User: How does this starting nanobody sit on its target, a DUF1934 domain-containing protein from Eubacteriales?

Target: MKIIYTVGGVLNKGFVGQISYTVCLDKEYREMDIAFTFDKQHYTHITEEAETEFIAACKGEYESEIREKEQIINTLKGMKTEIHTIATMNDAFIGGVHKQLTERHMHYSCEYTSEGCLPQESLQGVIRLTLVVFNVILDDTHYEVTLSVNGEEKGGSHV

Starting binder: QVQLVESGGALVQPGGSLRLSCAASGFTLRDYYMRWYRQAPGKEREWVAYISVLGVVKSYEDSVKGRFTISRDDARNTVYLQMNSLKPEDTAVYYCAKSEVGGPPGAIDSWGQGTQVTVSS

This is the structural model for those sequences.
Amino acid sequence: MKIIYTVGGVLNKGFVGQISYTVCLDKEYREMDIAFTFDKQHYTHITEEAETEFIAACKGEYESEIREKEQIINTLKGMKTEIHTIATMNDAFIGGVHKQLTERHMHYSCEYTSEGCLPQESLQGVIRLTLVVFNVILDDTHYEVTLSVNGEEKGGSHV
Amino acid sequence: QVQLVESGGALVQPGGSLRLSCAASGFTLRDYYMRWYRQAPGKEREWVAYISVLGVVKSYEDSVKGRFTISRDDARNTVYLQMNSLKPEDTAVYYCAKSEVGGPPGAIDSWGQGTQVTVSS
Repeated sequence: MKIIYTVGGVLNKGFVGQISYTVCLDKEYREMDIAFTFDKQHYTHITEEAETEFIAACKGEYESEIREKEQIINTLKGMKTEIHTIATMNDAFIGGVHKQLTERHMHYSCEYTSEGCLPQESLQGVIRLTLVVFNVILDDTHYEVTLSVNGEEKGGSHV
Repeated sequence: QVQLVESGGALVQPGGSLRLSCAASGFTLRDYYMRWYRQAPGKEREWVAYISVLGVVKSYEDSVKGRFTISRDDARNTVYLQMNSLKPEDTAVYYCAKSEVGGPPGAIDSWGQGTQVTVSS
């Protein structure tokens, strides 16, 4: 596989939105992979700061139910940064990953198509990857997108 | 001719530090996710850490988070594993592994020969 596009970014706590990356394929290909990874999905060390911030967000209505330290800690351990990935080719849906994986691939080949993706006979034109970002829980959350291709078709449509 | 050569393994006391190196030859490091695995005697090989192509994403197995740091130097075609606060349970042969970005998740193209890390009092 040959990498044709790579981009990194940083998300900070509280960000909600969509981020799209558009790549124009120069030729027709038989195989493509869209890789997405990010580093801070869960709290790794529960702190009084994170605990206090959660309690404040609950507005006190659940004080009696979350007053116990263990209940608060368990709630915090269940929190995660949630990002969905959606891919289109020429404005048509070709795949999406909703599983909460910190490393994801949308792979397209004649032998194999990733779960959540639609088989493609031809990989050409405009590829768009959209990150649908929910509930970023930690500052300085890094991510990286990589687009790779293989199997250049003879006489590609973009010549 | 693809080769991964690990070095820096040693015998060290608990609480000590080591820096492992993985020198790559026969390919360009920058086109791959790079990973560290370890295998204790009589156990299955387990994943330890990975680093993305740009090096901006790093991930670790839970038991080593906060103690181990993966890094890459693409100009020197080398991957590192800095290991701090070493524990007896970190005793293993450590392997560098390359995985193609476009391959299935966790698919390993090549392994190094391994370097022995022993942590004992």

Reply: All structures and binding effects here are predictions, not experimental findings. Numbering runs sequentially along each chain, with no antibody scheme.

The binder's CDR2 gathers around target strand residue E144: S52 hydrogen-bonds to it, V53 and L54 make backbone hydrogen bonds with it, and V56 rests against it. Binder V57 nestles among target T37, F38, D39, H142 and Y143. In CDR1, R35 forms a salt bridge with target E103, while CDR3 reaches target M1, H105, H107 and T146.

User: Does a candidate with L54→P and V57→Q bind more tightly or more loosely?

Reply: Far more loosely, by prediction, and no reliable pose emerges. Binder L54 normally lies against target T6, V7 and E144. Proline may disturb its backbone bonding, while glutamine puts a longer, polar chain where valine fits. The start remains the current lead.

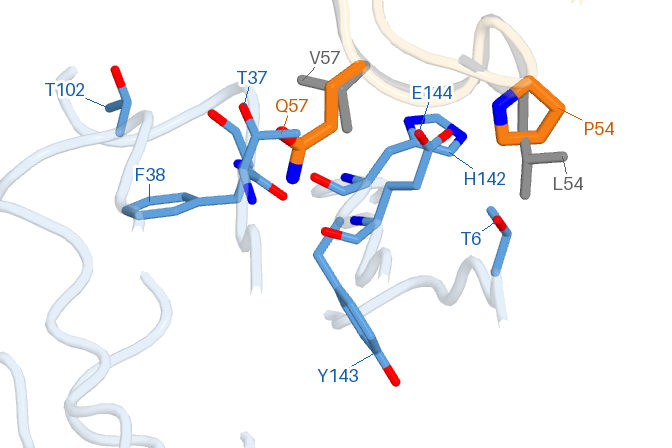
V57→Q and L54→P laid onto the earlier pose, with old side chains gray, new ones orange, and target residues, including T6, F38 and E144, blue. Only one of the repeated predictions is pictured each time, with dashes for its possible hydrogen bonds; the text goes by what most predictions agree on, which may be fewer bonds.

User: Should D31→I with L54→V and V57→T count as a gain in binding?

Reply: No, as a large predicted loss, with the pose uncertain. Binder D31 only grazes target I3, so the CDR2 mutations are likelier causes: valine shortens the reach toward target T6 and V7, and threonine adds a hydroxyl near target F38.

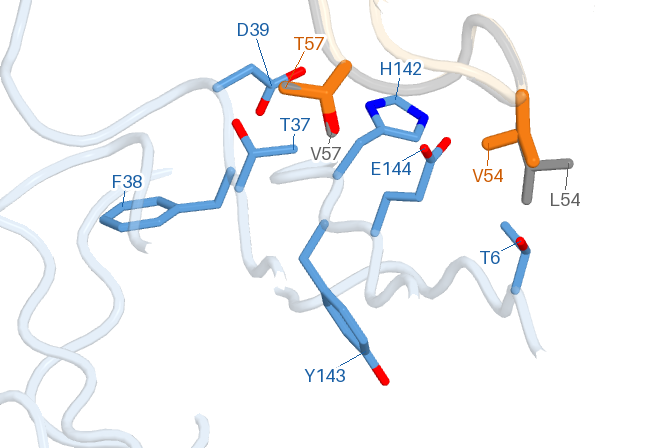
V57→T and L54→V overlaid on the earlier pose, near target T6, F38 and Y143.

User: With D31→W and V53→N, would the binder hold on more firmly?

Reply: No, much less firmly in the prediction, which cannot place it confidently. Asparagine may suit target I3 less well than the binder's nonpolar V53 does, and tryptophan could crowd the same area.

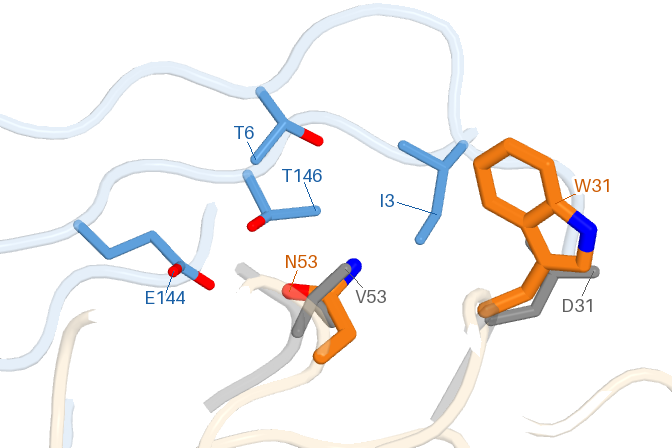
D31→W and V53→N on the earlier pose, with target I3, E144 and T146.

User: What happens to binding with D31→I and V56→L?

Reply: Predicted binding drops sharply, leaving no dependable pose. Binder V56 sits against target E144, where a longer leucine might not fit, though its effect cannot be separated from that of D31→I.

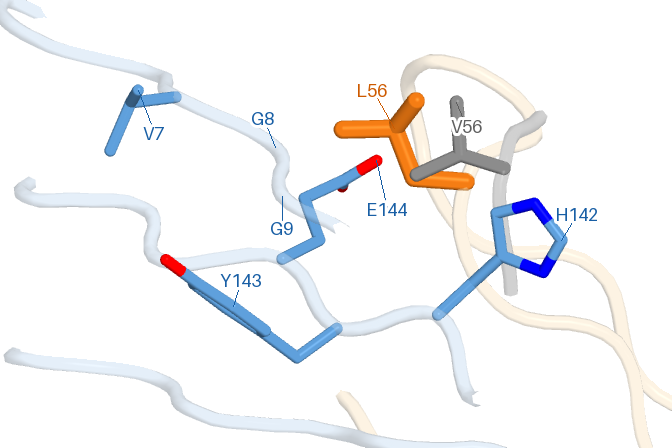
V56→L on the earlier pose, with target V7, G8 and E144.

User: Do T28→P and V53→I leave binding intact?

Reply: Yes, and they are predicted to improve it. Binder I53 keeps valine's packing against target I3 and backbone bond with E144, while position 28 makes no lasting contact before or after. Binder V101 loses its contacts with target H105 and T146, so the contacts do not explain the gain. Both mutations enter the current lead.

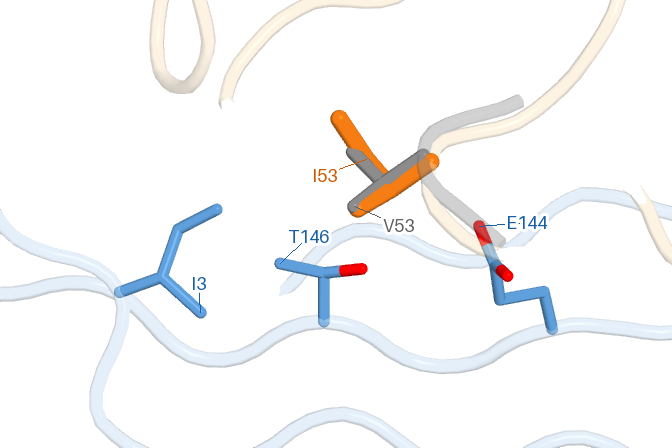
V53→I beside target I3, E144 and T146.

User: Does V56→L with V57→L show enhanced affinity over the current lead?

Reply: No, computed affinity is greatly diminished, and the placement is unreliable. The binder's two valines fit against target E144 and the patch around F38 and Y143, which may lack room for longer side chains.

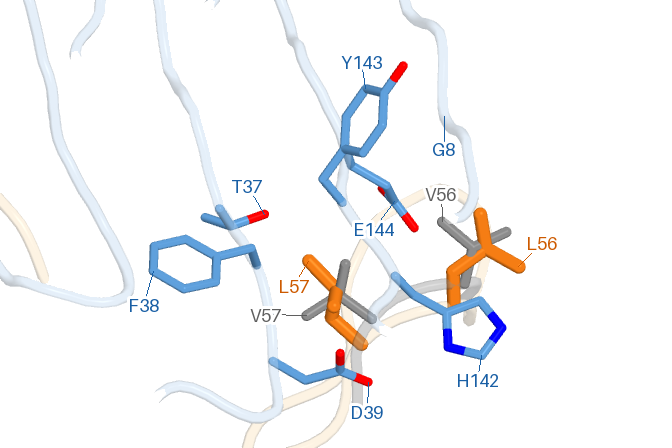
V57→L and V56→L with target F38, Y143 and E144.

User: Is binding tighter or looser with S52→D and L54→R?

Reply: Much looser, as modelled, with no trustworthy pose. Aspartate replaces a hydrogen-bonding partner of target E144 with a like charge, probably repelling it. Arginine brings charge to where leucine covers target T6 and V7.

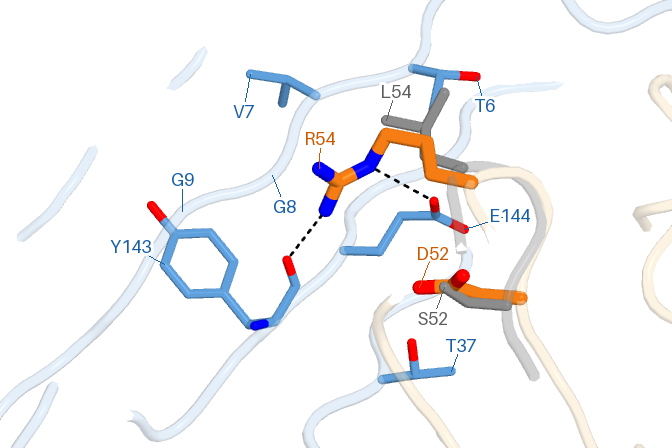
L54→R and S52→D with target T6, V7 and E144.

User: Is the candidate with Y33→A, Y50→A and S59→T a gain-of-binding variant?

Reply: Yes, it is predicted to gain binding. In the current lead, binder Y33 only brushes target A35, H105, E144 and T146, and Y50 skims target T37 and E103. Neither alanine makes steady contact. Binder T59 newly packs against target D39, and binder G103 gains a backbone hydrogen bond to target H105. Removing the rings may let the loops settle, but no mutation earns the credit alone. All three carry forward.

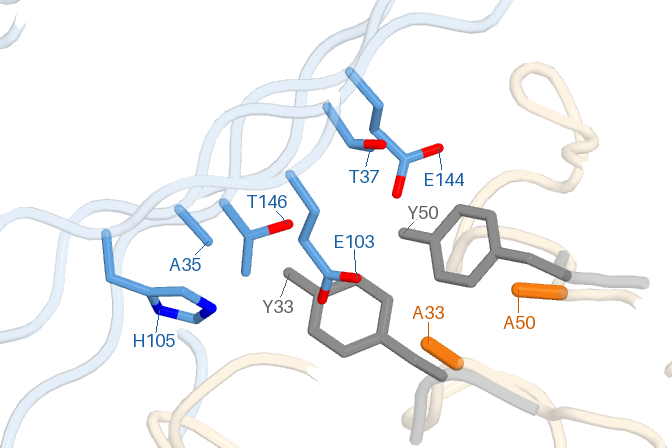
Y33→A and Y50→A with target A35, T37, E103 and H105.

User: Would I53→L and L54→V give a firmer hold?

Reply: No, a far weaker one is expected, and the pose is unresolved. Binder I53 now leans on target T146, and L54 on target T6 and V7. Both replacements stay hydrophobic, which suggests that shape matters here too.

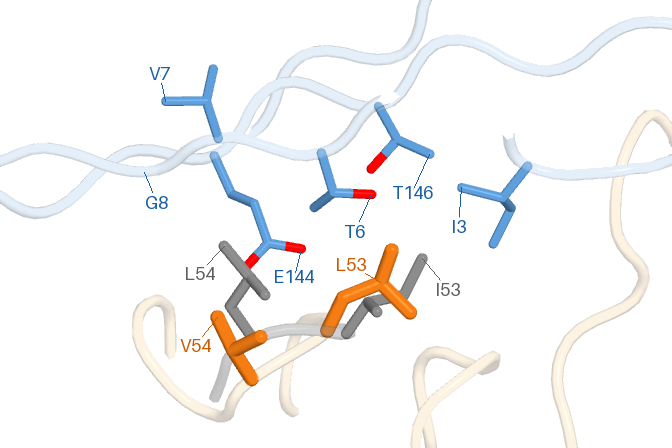
L54→V and I53→L over the earlier pose, with target T6, V7 and T146.

User: If I introduce V56→G and V101→L, what happens to binding?

Reply: It decreases steeply in the prediction, with no convincing placement. Glycine removes the side chain resting on target E144 and may loosen CDR2. Binder V101 touches target M1 and I3, but leucine's effect there cannot be read from this pair.

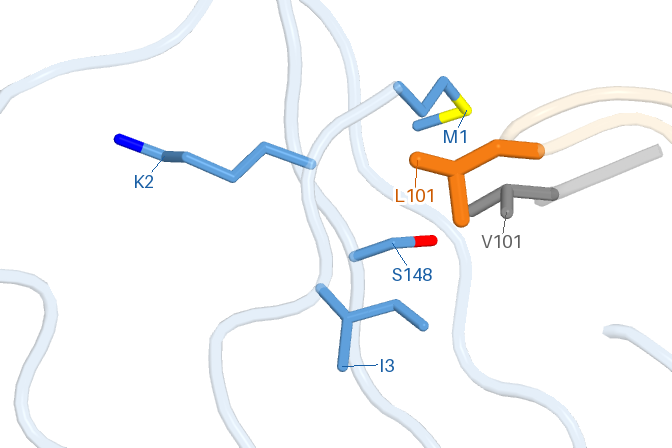
V101→L on the earlier pose, with target M1, K2, I3 and S148.

User: Does binding survive R35→K, G55→R and V57→F?

Reply: No, modelled binding is badly impaired and the pose is in doubt. Lysine may weaken the salt bridge to target E103, arginine adds bulk where glycine just reaches target E144, and phenylalanine could overfill valine's site by target F38.

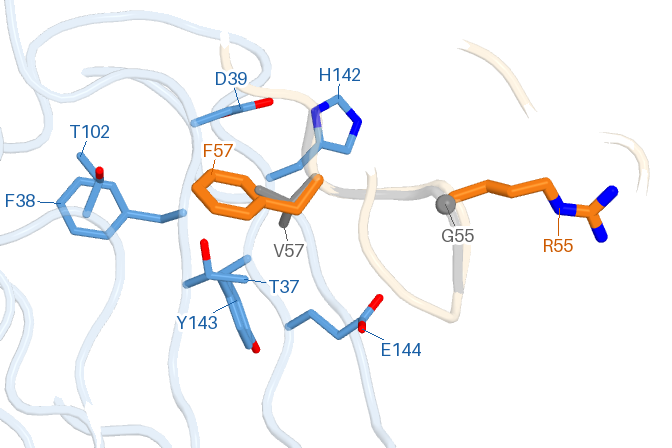
V57→F and G55→R over the earlier pose, with target F38, Y143 and E144.

User: Is affinity enhanced by I53→A and G102→I?

Reply: No, predicted affinity is much lower, without a credible pose. Alanine likely gives up isoleucine's packing against target T146. Binder G102 makes a backbone hydrogen bond to target H107, which a branched side chain could strain.

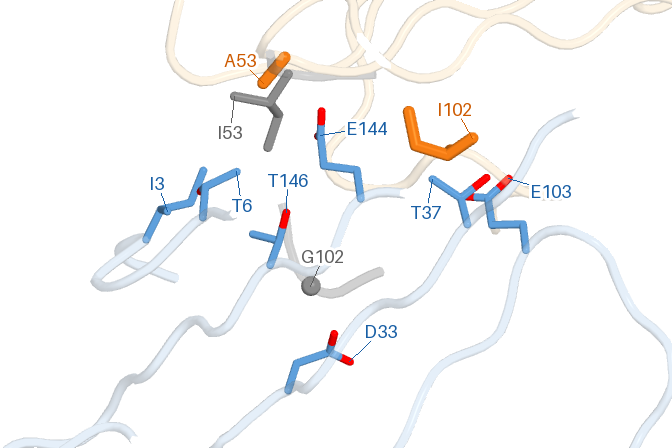
G102→I and I53→A on the earlier pose, with target I3, D33 and T146.

User: Do I53→V and K58→H tighten or loosen binding?

Reply: Neither; the candidate is predicted to bind about as well. Valine keeps the backbone bond to target E144 and packs against target I3 instead of T146. Histidine, like lysine, only grazes target D39. Either valine or isoleucine seems acceptable at binder position 53, and the current lead is unchanged.

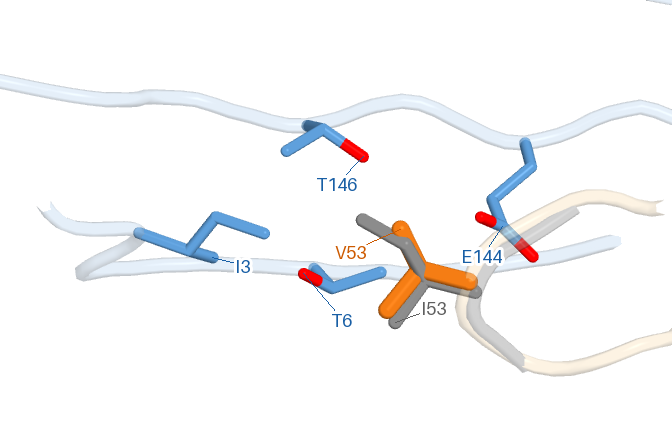
I53→V with target I3, E144 and T146.

User: Does V57→H with P105→N qualify as a gain in binding?

Reply: No, the computed loss is large, and the new contacts are uncertain. Histidine puts a polar ring into valine's site by target F38. Binder P105 rests against target E103 and H105, and asparagine may sacrifice both that fit and the loop's stiffness.

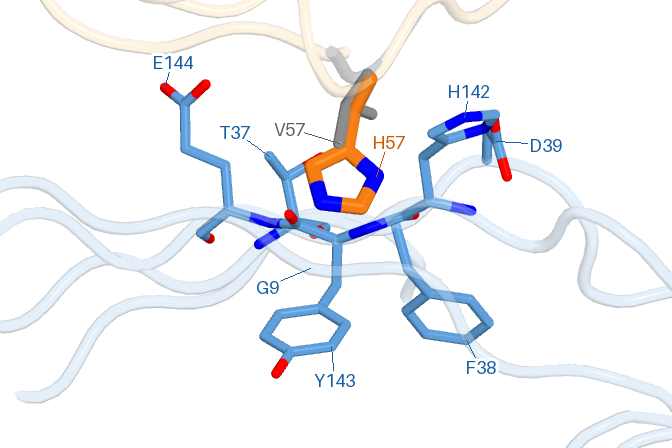
V57→H over the earlier pose, with target T37, F38 and H142.

User: Would the binder grip more firmly with I53→T, G102→L and G103→I?

Reply: No, its predicted grip is far weaker, with no settled pose. The two binder glycines make backbone bonds to target H107 and H105, perhaps through a turn that bulky residues cannot adopt. Threonine also makes the contact with target T146 more polar.

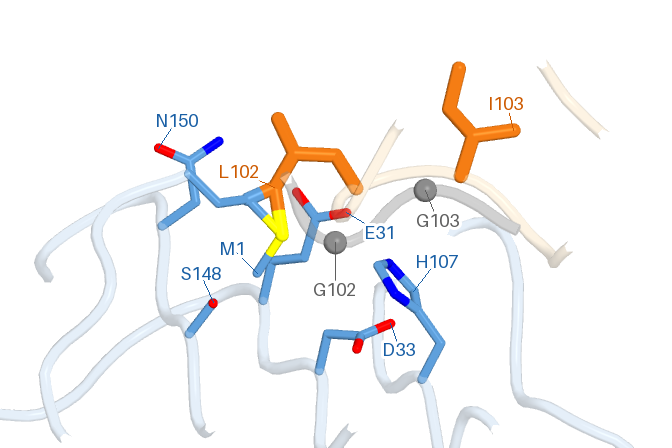
G102→L and G103→I with target M1, D33 and H107.

User: What do R35→K and V101→P do to binding?

Reply: Modelled binding falls heavily. Lysine only brushes target E103, so the salt bridge is gone. Proline keeps valine's contact with target I3 but loses M1. Binder E100 gains a hydrogen bond to the backbone of target M1, apparently too little to compensate.

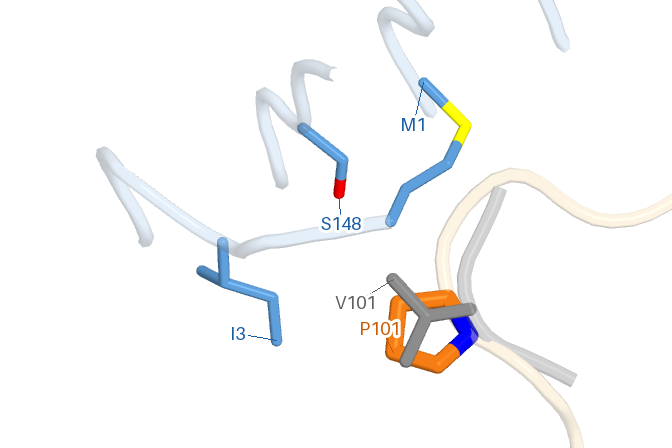
V101→P with target M1, I3 and S148.

User: Is binding preserved with A50→H and V101→L?

Reply: Yes, and predicted binding improves. Binder L101 keeps valine's contacts with target M1 and I3 and extends to K2 and S148. Binder H50 lightly touches target T37 and E103, where alanine has no steady contact. Leucine's wider packing is a plausible cause, though it is not isolated, and V56→G now looks the likelier culprit in the earlier pairing. A50→H and V101→L join the current lead.

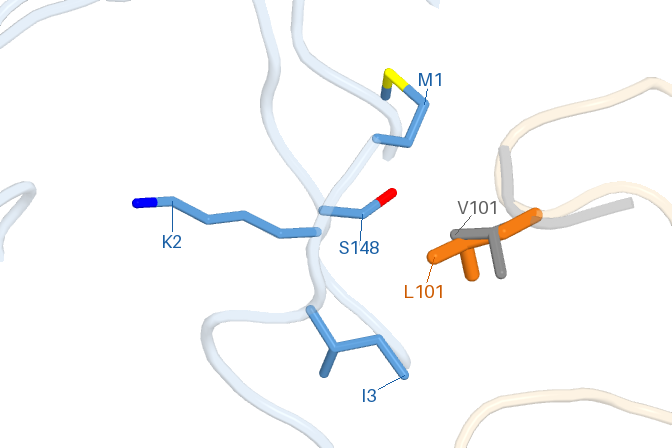
V101→L with target M1, K2, I3 and S148.

User: Do L101→F and G102→P raise affinity over the current lead?

Reply: No, expected affinity is greatly reduced. Phenylalanine touches target M1 and H107 but gives up K2, I3 and S148. Proline lies against target M1 and I3, and the binder's backbone bonds to target H107 and H105 both disappear. The new packing seems a poor trade for what is lost.

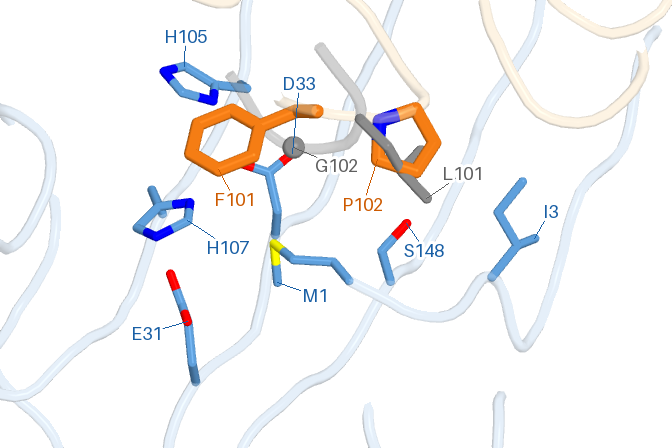
L101→F and G102→P with target M1, I3, H105 and H107.

User: Which design comes out best overall?

Reply: The one carrying T28→P, Y33→A, Y50→H, V53→I, S59→T and V101→L. It is predicted to bind far better than the start, with a confidently modelled interface.

Its sequence: QVQLVESGGALVQPGGSLRLSCAASGFPLRDYAMRWYRQAPGKEREWVAHISILGVVKTYEDSVKGRFTISRDDARNTVYLQMNSLKPEDTAVYYCAKSELGGPPGAIDSWGQGTQVTVSS

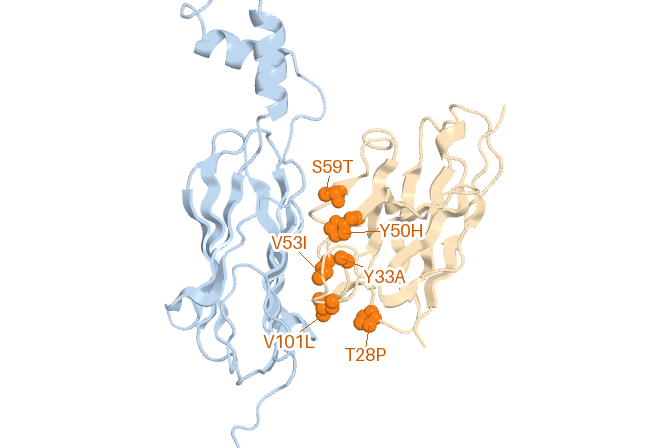
The whole final complex, with the target pale blue, the binder pale orange and side chains that differ from the start as orange spheres.

User: What does this target want from a binder?

Reply: The predictions favor a closely fitted CDR2 around target E144: serine at binder position 52 for hydrogen bonding, isoleucine or valine at 53, leucine at 54 against target T6 and V7, and compact valines at 56 and 57. They also favor keeping binder R35 for its salt bridge to target E103.

In CDR3, they favor leucine at 101 across the target's N-terminus, glycines at 102 and 103 for backbone bonds to target H107 and H105, and proline at 105. The binder's tyrosines at 33 and 50 appear dispensable.

They argue against negative charge facing target E144, larger or polar side chains at binder position 57, and bulk or proline in the CDR3 glycine pair. Because the mutations come in groups, each single-position preference remains an inference.